User: The binder covers a surface of helices, strands and loops on a bacterial AraC family transcriptional regulator.

Target: MQPKIITKPGFKIIGIEVRTSNPDEMSGKAKIGEIWQKFYSENILSKIPGKRGDAVLAAYTDYESDVNGAYSLIIGSEVDSLANIPAGLVGREIPAAKYAVFTSAGGAIPGVIIDVWKKIWDYKGAARAYQTDLEVYGKESRDPNNAQVEVYVSIR

Starting design, an 81-residue minibinder: NEERERAYDAFFLLDKFMPVLLIFLKNKDDYSDETKEEFIELAEKFLEEIDEEAKRLSPEQREVVRRRIKRAREILKRLRQ

Computed backbone of the complex, before any changes:
């Protein structure tokens, strides 16, 4: 199955942020699990004003180079405005970009996660741009036995 | 190379599983006991597969994976409660 190719307009995100790398994540210095745990334990989503919908976004951005370099992960929601960023949160403008959009077949978690990432790893149709990559966790992710997962991979 | 790559892929997939597991925990009261048990059974099989693949990692990396599996299993226990 080929991904959909789109150009997505720029948007704004408010959330919490860490800077990490894949080597750090495979060591004792991992941060991604901790930021997700913080996101839910501190009810971060409820603190974000002006949300555009109920989806949680994980945005991988500010790549130093590629997957082997440092990058930032922002977990939050798309918002209408960056004018009122709560204390402890960050805001980002994500520029317009071209994406390959990978959607899993519907099914049970964890199987749908495996399906979508295998499609991404097997894709040879375009080079990755390493601008911003998005994982989208909407309503379709809430039923663990009938879920769908969607990932936007920036491409050249 | 392929077996080592699968071990790294398994580790990567575990990190992609954690946010969904937390979403499920947050919404646990929306699910029947049957739905929870179906998910827990699949999740435990997934974690067992990850643990097996992690045997191909360095001892230090394998310990990182084992700590994350332990955390995931703690969350699964909370789903039953």
């Amino acid at each position: 199955m080929q991904p959909k190719i789109i150009t997505k307009p720029g948007f704004k995100i408010i959330g919490i942020e860490v800077r990490t790398s894949n080597p750090d994540e495979m060591s004792g210095k991992a941060k991604i699990g901790e930021i997700w745990q913080k996101f839910y334990s501190e009810n971060i989503l409820s603190k974000i004003p002006g949300k555009r919908g109920d989806a949680v976004l994980a945005a991988y951005t500010d790549y130093e180079s590629d997957v082997n370099g440092a990058y930032s992960l922002i977990i939050g929601s798309e918002v209408d405005s960056l004018a009122n960023i709560p204390a402890g949160l960050v805001g980002r403008e994500i520029p317009a970009a071209k994406y390959a959009v990978f959607t899993s077949a519907g099914g049970a978690i964890p199987g749908v996660i495996i399906d979508v990432w295998k499609k991404i790893w097997d894709y040879k149709g375009a080079a990755r741009a390493y601008q911003t990559d998005l994982e989208v966790y909407g309503k379709e992710s809430r039923d663990p036995n009938n879920a769908q997962v969607e990932v936007y991979v920036s491409i050249r | 190379n392929e077996e080592r790559e699968r071990a790294y892929d398994a580790f990567f997939l575990l990190d992609k599983f954690m946010p969904v597991l937390l979403i499920f925990l947050k919404n646990k009261d929306d699910y029947s006991d049957e739905t929870k048990e179906e998910f827990i059974e699949l999740a435990e099989k997934f974690l067992e597969e990850i643990d097996e693949e992690a045997k191909r990692l360095s001892p230090e990396q394998r310990e990182v994976v084992r700590r994350r599996i332990k955390r995931a299993r703690e969350i699964l226990k909370r789903l039953r409660q």

How do they meet?

Advisor: The binder's first helix lies across target residues including W36, Y40, I113, W117 and Y137. Its second helix reaches the target around P110 and P144, and its third sits near M26. All structures and outcomes here are computed predictions about the interface, not measurements.

User: The starting design is the current lead. Does L22D/L42V outperform it?

Advisor: No, predicted binding is far weaker. In the first helix, L22 rests against the target's W36, Q37 and Y40, whereas D22 finds no lasting partner. In the second, L42 only grazes target residues 108–110, while V42 meets I114 as the binder shifts. A short, charged aspartate plausibly suits the aromatic patch poorly, but either change could be responsible.

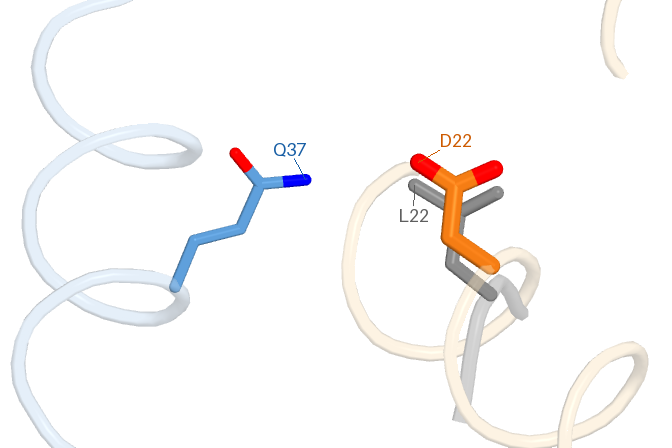
L22D near the target's Q37, with the old binder laid onto the new pose; old side chains are gray, new ones orange and target residues blue. Only one of the repeated predictions is pictured each time, with dashes for its possible hydrogen bonds; the text follows the consensus of the predictions, so the two can differ.

User: Would you expect L13K/R71Y to loosen the hold?

Advisor: Yes, the predicted hold loosens. The first helix's L13 nestles among the target's I113, I114, W117 and W121, and K13 keeps only I114. Position 71, in the third helix, gains contact with the target's Q37. Putting a charge in a hydrophobic patch is the likelier cost, though this trial cannot separate the changes.

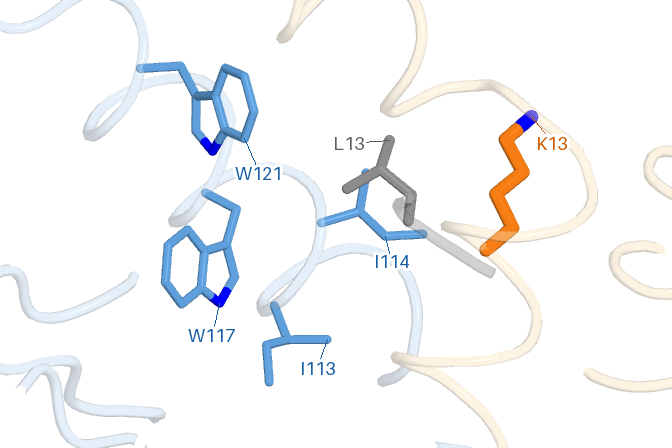
L13K with the target's I113, I114, W117 and W121.

User: Is I23A positive, negative or null for affinity?

Advisor: Most likely null, as modelled. I23, on the first helix, touches the target's Y40 and Y137. Alanine keeps Y40 but loses Y137, as does the binder's P19. The extra bulk of isoleucine seems dispensable here, and the current lead stays.

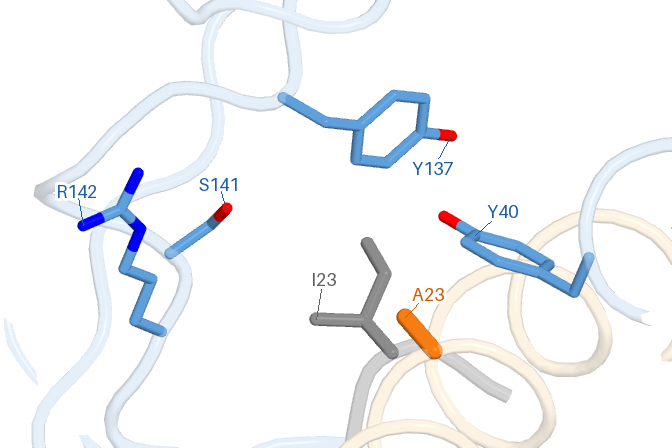
I23A with the target's Y40, Y137, S141 and R142.

User: Does binding rise after Y31N/E38M?

Advisor: No, it is predicted to fall sharply. From a binder loop, Y31 hydrogen-bonds to the backbone of the target's R142 and leans on P144, while the shorter N31 hardly reaches them. In the second helix, M38 touches the target's N145 but lacks E38's hydrogen bond to it. Both changes probably loosen the grip on this target loop, in unknown shares.

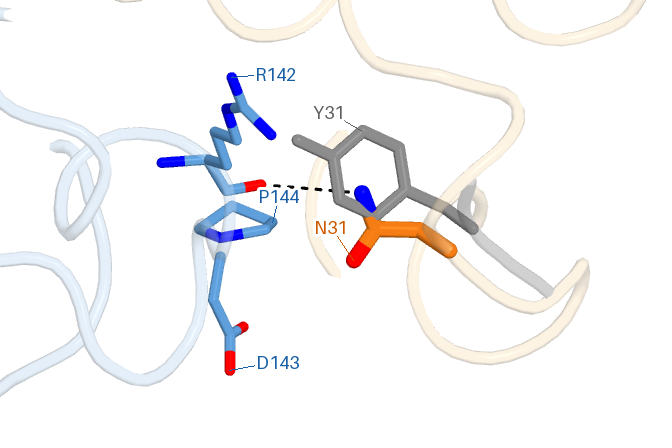
Y31N with the target's R142, D143 and P144.

User: How would you categorise D9Y/F11Y?

Advisor: As strongly affinity-reducing in the prediction. In the current lead's first helix, D9 touches the target's W121, and F11 touches E25 and M26. The variant cannot be placed reliably on the target, so its contacts offer no explanation.

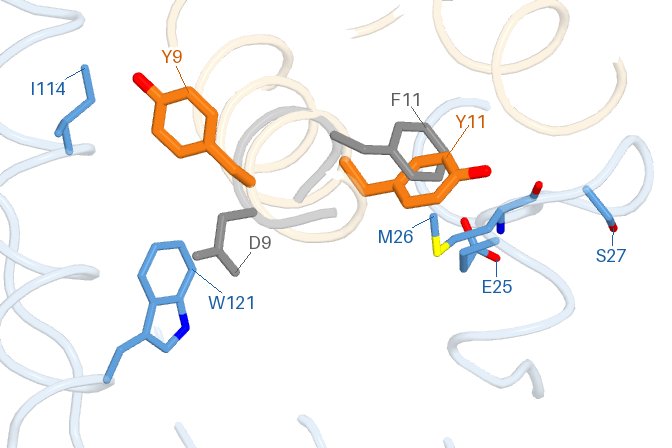
F11Y and D9Y, with the variant laid onto the earlier design's pose, near the target's E25, M26 and W121.

User: Is L42M likely to be harmful?

Advisor: Yes, predicted binding weakens. M42 makes firmer contact with the target's A108 than leucine does, but the binder's F17 loses I113, and its P19 and V20 lose Y137. The longer side chain may gain its contact by unsettling the first helix.

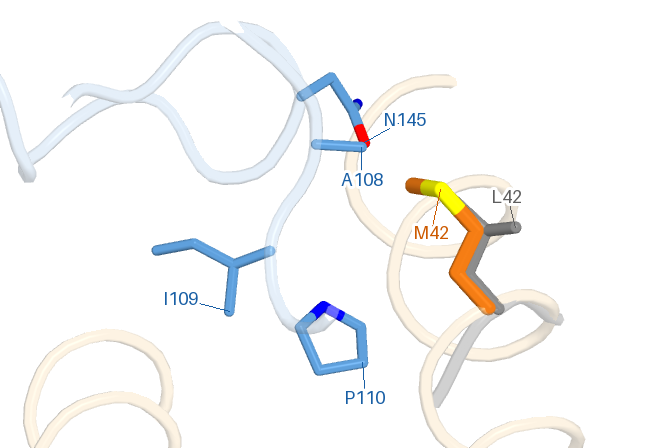
L42M with the target's A108, I109, P110 and N145.

User: Does F12Y/E38L outperform the current lead?

Advisor: No, it is predicted to do far worse. The binder's F12 lies against the target's W117 and W121, and its E38 bonds to N145. The variant adds a hydroxyl at a hydrophobic site and removes a polar partner, but its placement is too uncertain to show which matters.

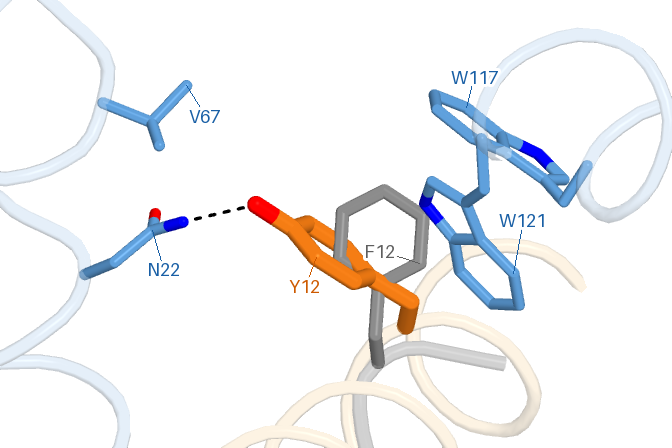
F12Y with the target's N22, V67, W117 and W121.

User: Would Y31W loosen the hold?

Advisor: Yes, in the prediction it does. W31 still rests on the target's P144, but the hydrogen bond to R142's backbone disappears, and the binder's P19 loses Y137. Since asparagine also misses that bond, the site appears to favor tyrosine's combination of a ring and a well-placed hydroxyl.

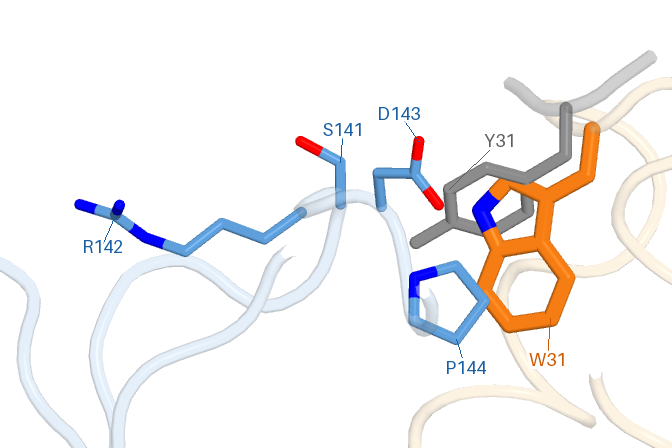
Y31W with the target's S141, R142, D143 and P144.

User: How do you rate L22Y for affinity?

Advisor: Strongly positive, as predicted, and this variant becomes the current lead. Y22 meets the same target residues as leucine: W36, Q37 and Y40. Its broad ring may fit their aromatic and polar surface more fully, though the unchanged partners cannot establish that. The gain comes even though the binder's F11 and R68 let go of the target's E25, breaking a salt bridge.

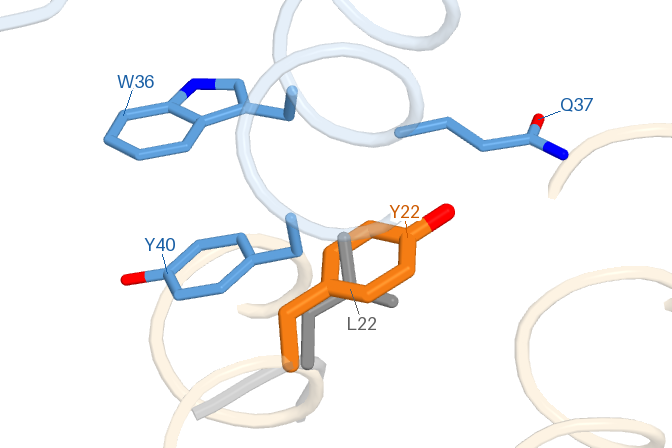
L22Y with the target's W36, Q37 and Y40.

User: Does binding rise after P19L/Q61W?

Advisor: No, computed binding falls steeply. In the first helix, P19 sits against the target's W36 and Y137, whereas L19 meets E25 and I32 in a different binding pose. In the third, W61 fails to keep Q61's contact with the target's M26. Proline's compact ring may help seat the helix, but either larger side chain could cause the move.

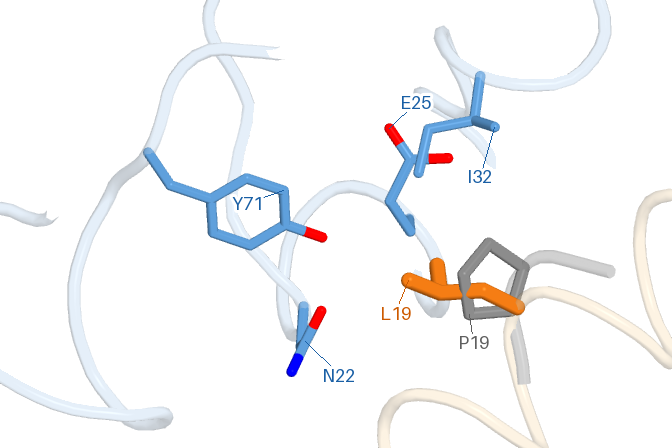
P19L, with the old binder laid onto the new pose, near the target's N22, E25, I32 and Y71.

User: Which category fits I23R/F39V?

Advisor: Affinity-reducing, by a wide predicted margin. R23 keeps the target's Y40 and R142 and hydrogen-bonds to S141, but loses Y137 and brings its positive charge close to R142's. In the second helix, V39 keeps F39's contact with the target's P144 but loses I109. The binder's F17, P19 and V20 also shed contacts. Repulsion and lost hydrophobic coverage could both contribute.

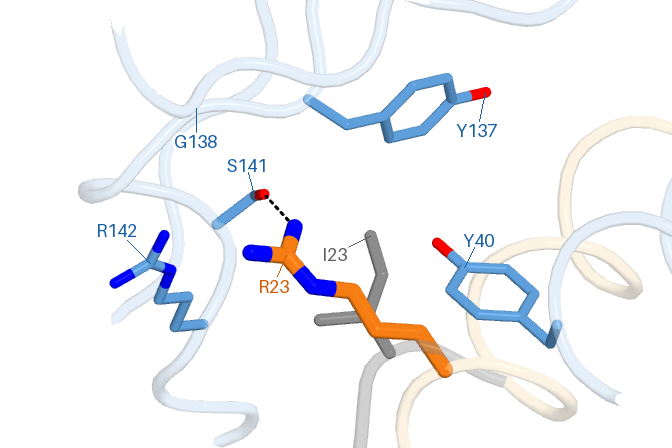
I23R with the target's Y40, Y137, S141 and R142.

User: Is V20A likely to harm binding?

Advisor: Yes, the predicted harm is large. From the first helix, V20 reaches the target's I109, I113 and Y137, while alanine reaches only I109. The binder gains hydrogen bonds elsewhere, through T35 and R68, but these apparently cannot compensate for an underfilled hydrophobic site.

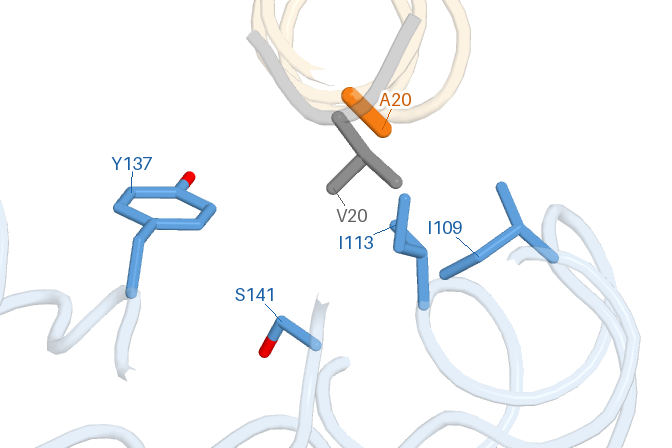
V20A with the target's I109, I113, Y137 and S141.

User: Does T35N/L42I outperform the current lead?

Advisor: No, it falls far short in the prediction. In the second helix, N35 trades T35's contact with the target's P144 for a hydrogen bond to N145. I42 meets the target's I114, the binder shifts, and its F17 loses I109 and I113. Valine at 42 accompanies a shift too, so branching near the backbone may disturb the fit, though neither change appears alone.

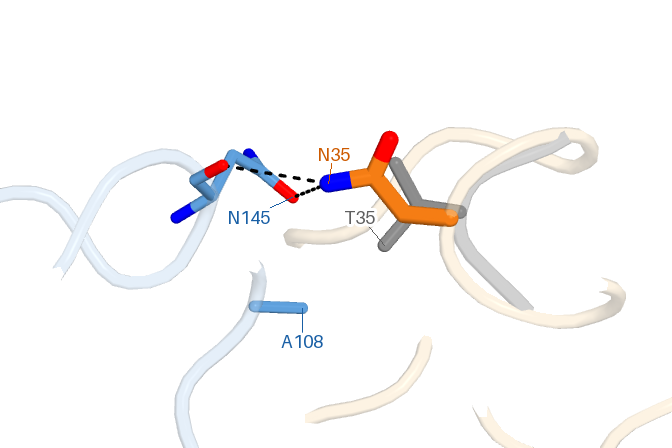
T35N, with the old binder laid onto the new pose, near the target's A108 and N145.

User: Would you expect V20Y/E38K to loosen the hold?

Advisor: No, the predicted hold tightens, and both changes join L22Y in the current lead. Y20 keeps valine's contacts with the target's I109, I113 and Y137 and extends to S141. K38 gives up the hydrogen bond to the target's N145 and only brushes it. Fuller filling at 20 would fit the alanine result, but the gain belongs to the pair.

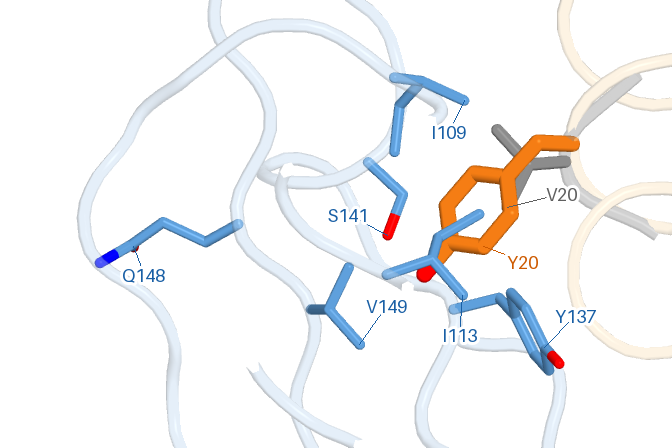
V20Y with the target's I109, I113, Y137, S141, Q148 and V149.

User: Is D9R/K26H positive, negative or null?

Advisor: Probably null for predicted affinity, so neither change is kept. Both lie in the first helix: R9 touches the target's W121 as aspartate does, and H26 touches Y40 as lysine does. These sites may be fairly indifferent to charge, unless opposing effects cancel.

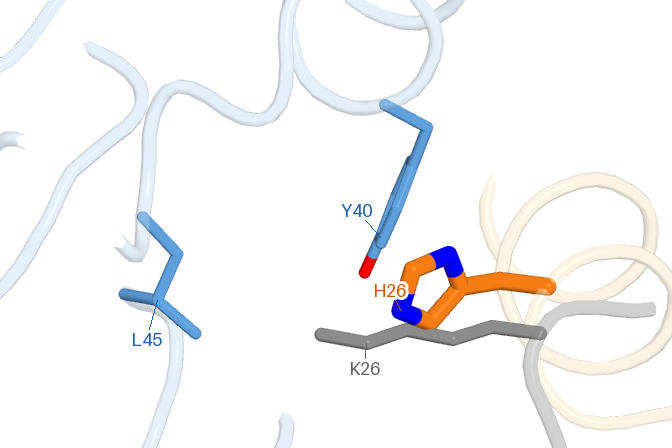
K26H with the target's Y40 and L45.

User: Does binding rise after N27F?

Advisor: No, predicted binding stays about level, and the change is not kept. At the end of the first helix, N27 skims the target's R142, while F27 lies against it. An aromatic ring can pair well with arginine, but this added contact brings no clear benefit.

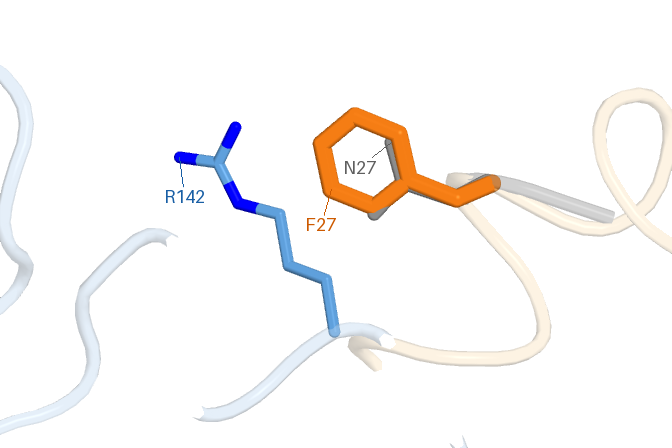
N27F with the target's R142.

User: Which design is best overall?

Advisor: V20Y/L22Y/E38K, which has a confidently modelled interface and is predicted to bind far better than the starting design.

Its sequence: NEERERAYDAFFLLDKFMPYLYIFLKNKDDYSDETKEKFIELAEKFLEEIDEEAKRLSPEQREVVRRRIKRAREILKRLRQ

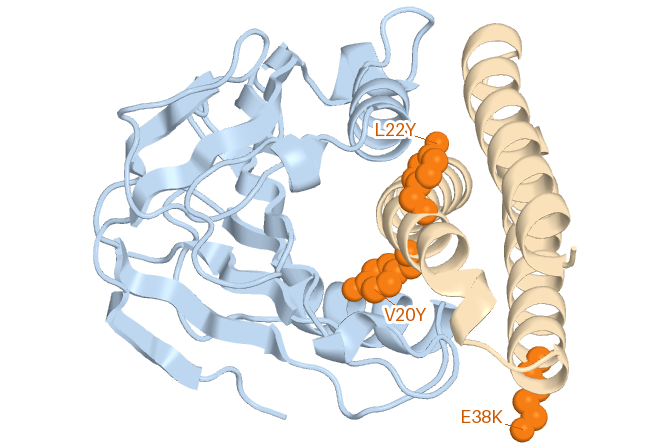
The whole final complex, with the target pale blue, the binder pale orange and side chains that differ from the start as orange spheres.

User: What does this target want from a binder?

Advisor: The predictions favor a first helix rich in hydrophobic and aromatic side chains. The clearest gain is tyrosine at binder position 22, against the target's W36, Q37 and Y40. Position 20 needs more bulk than alanine to cover the target's I109, I113 and Y137, and tyrosine serves well alongside K38. The binder's Y31 is favored for bonding to the target's R142 backbone, and leucine fares best among the residues tried at 42.

The best design also keeps F12 and L13 against the target's W117 and W121, P19 against W36 and Y137, and F39 against I109 and P144, though evidence for these comes from paired changes. Its F17 and the salt bridge from K16 to the target's E135 persist but are not tested directly.

The predictions argue against shrinking 20, replacing Y31 and, less certainly, putting charges at 13, 22 or 23. Alanine at 23, phenylalanine at 27 and the D9R/K26H pair make little difference. A new contact is no guarantee of better predicted binding, especially when it comes with the first helix losing its own.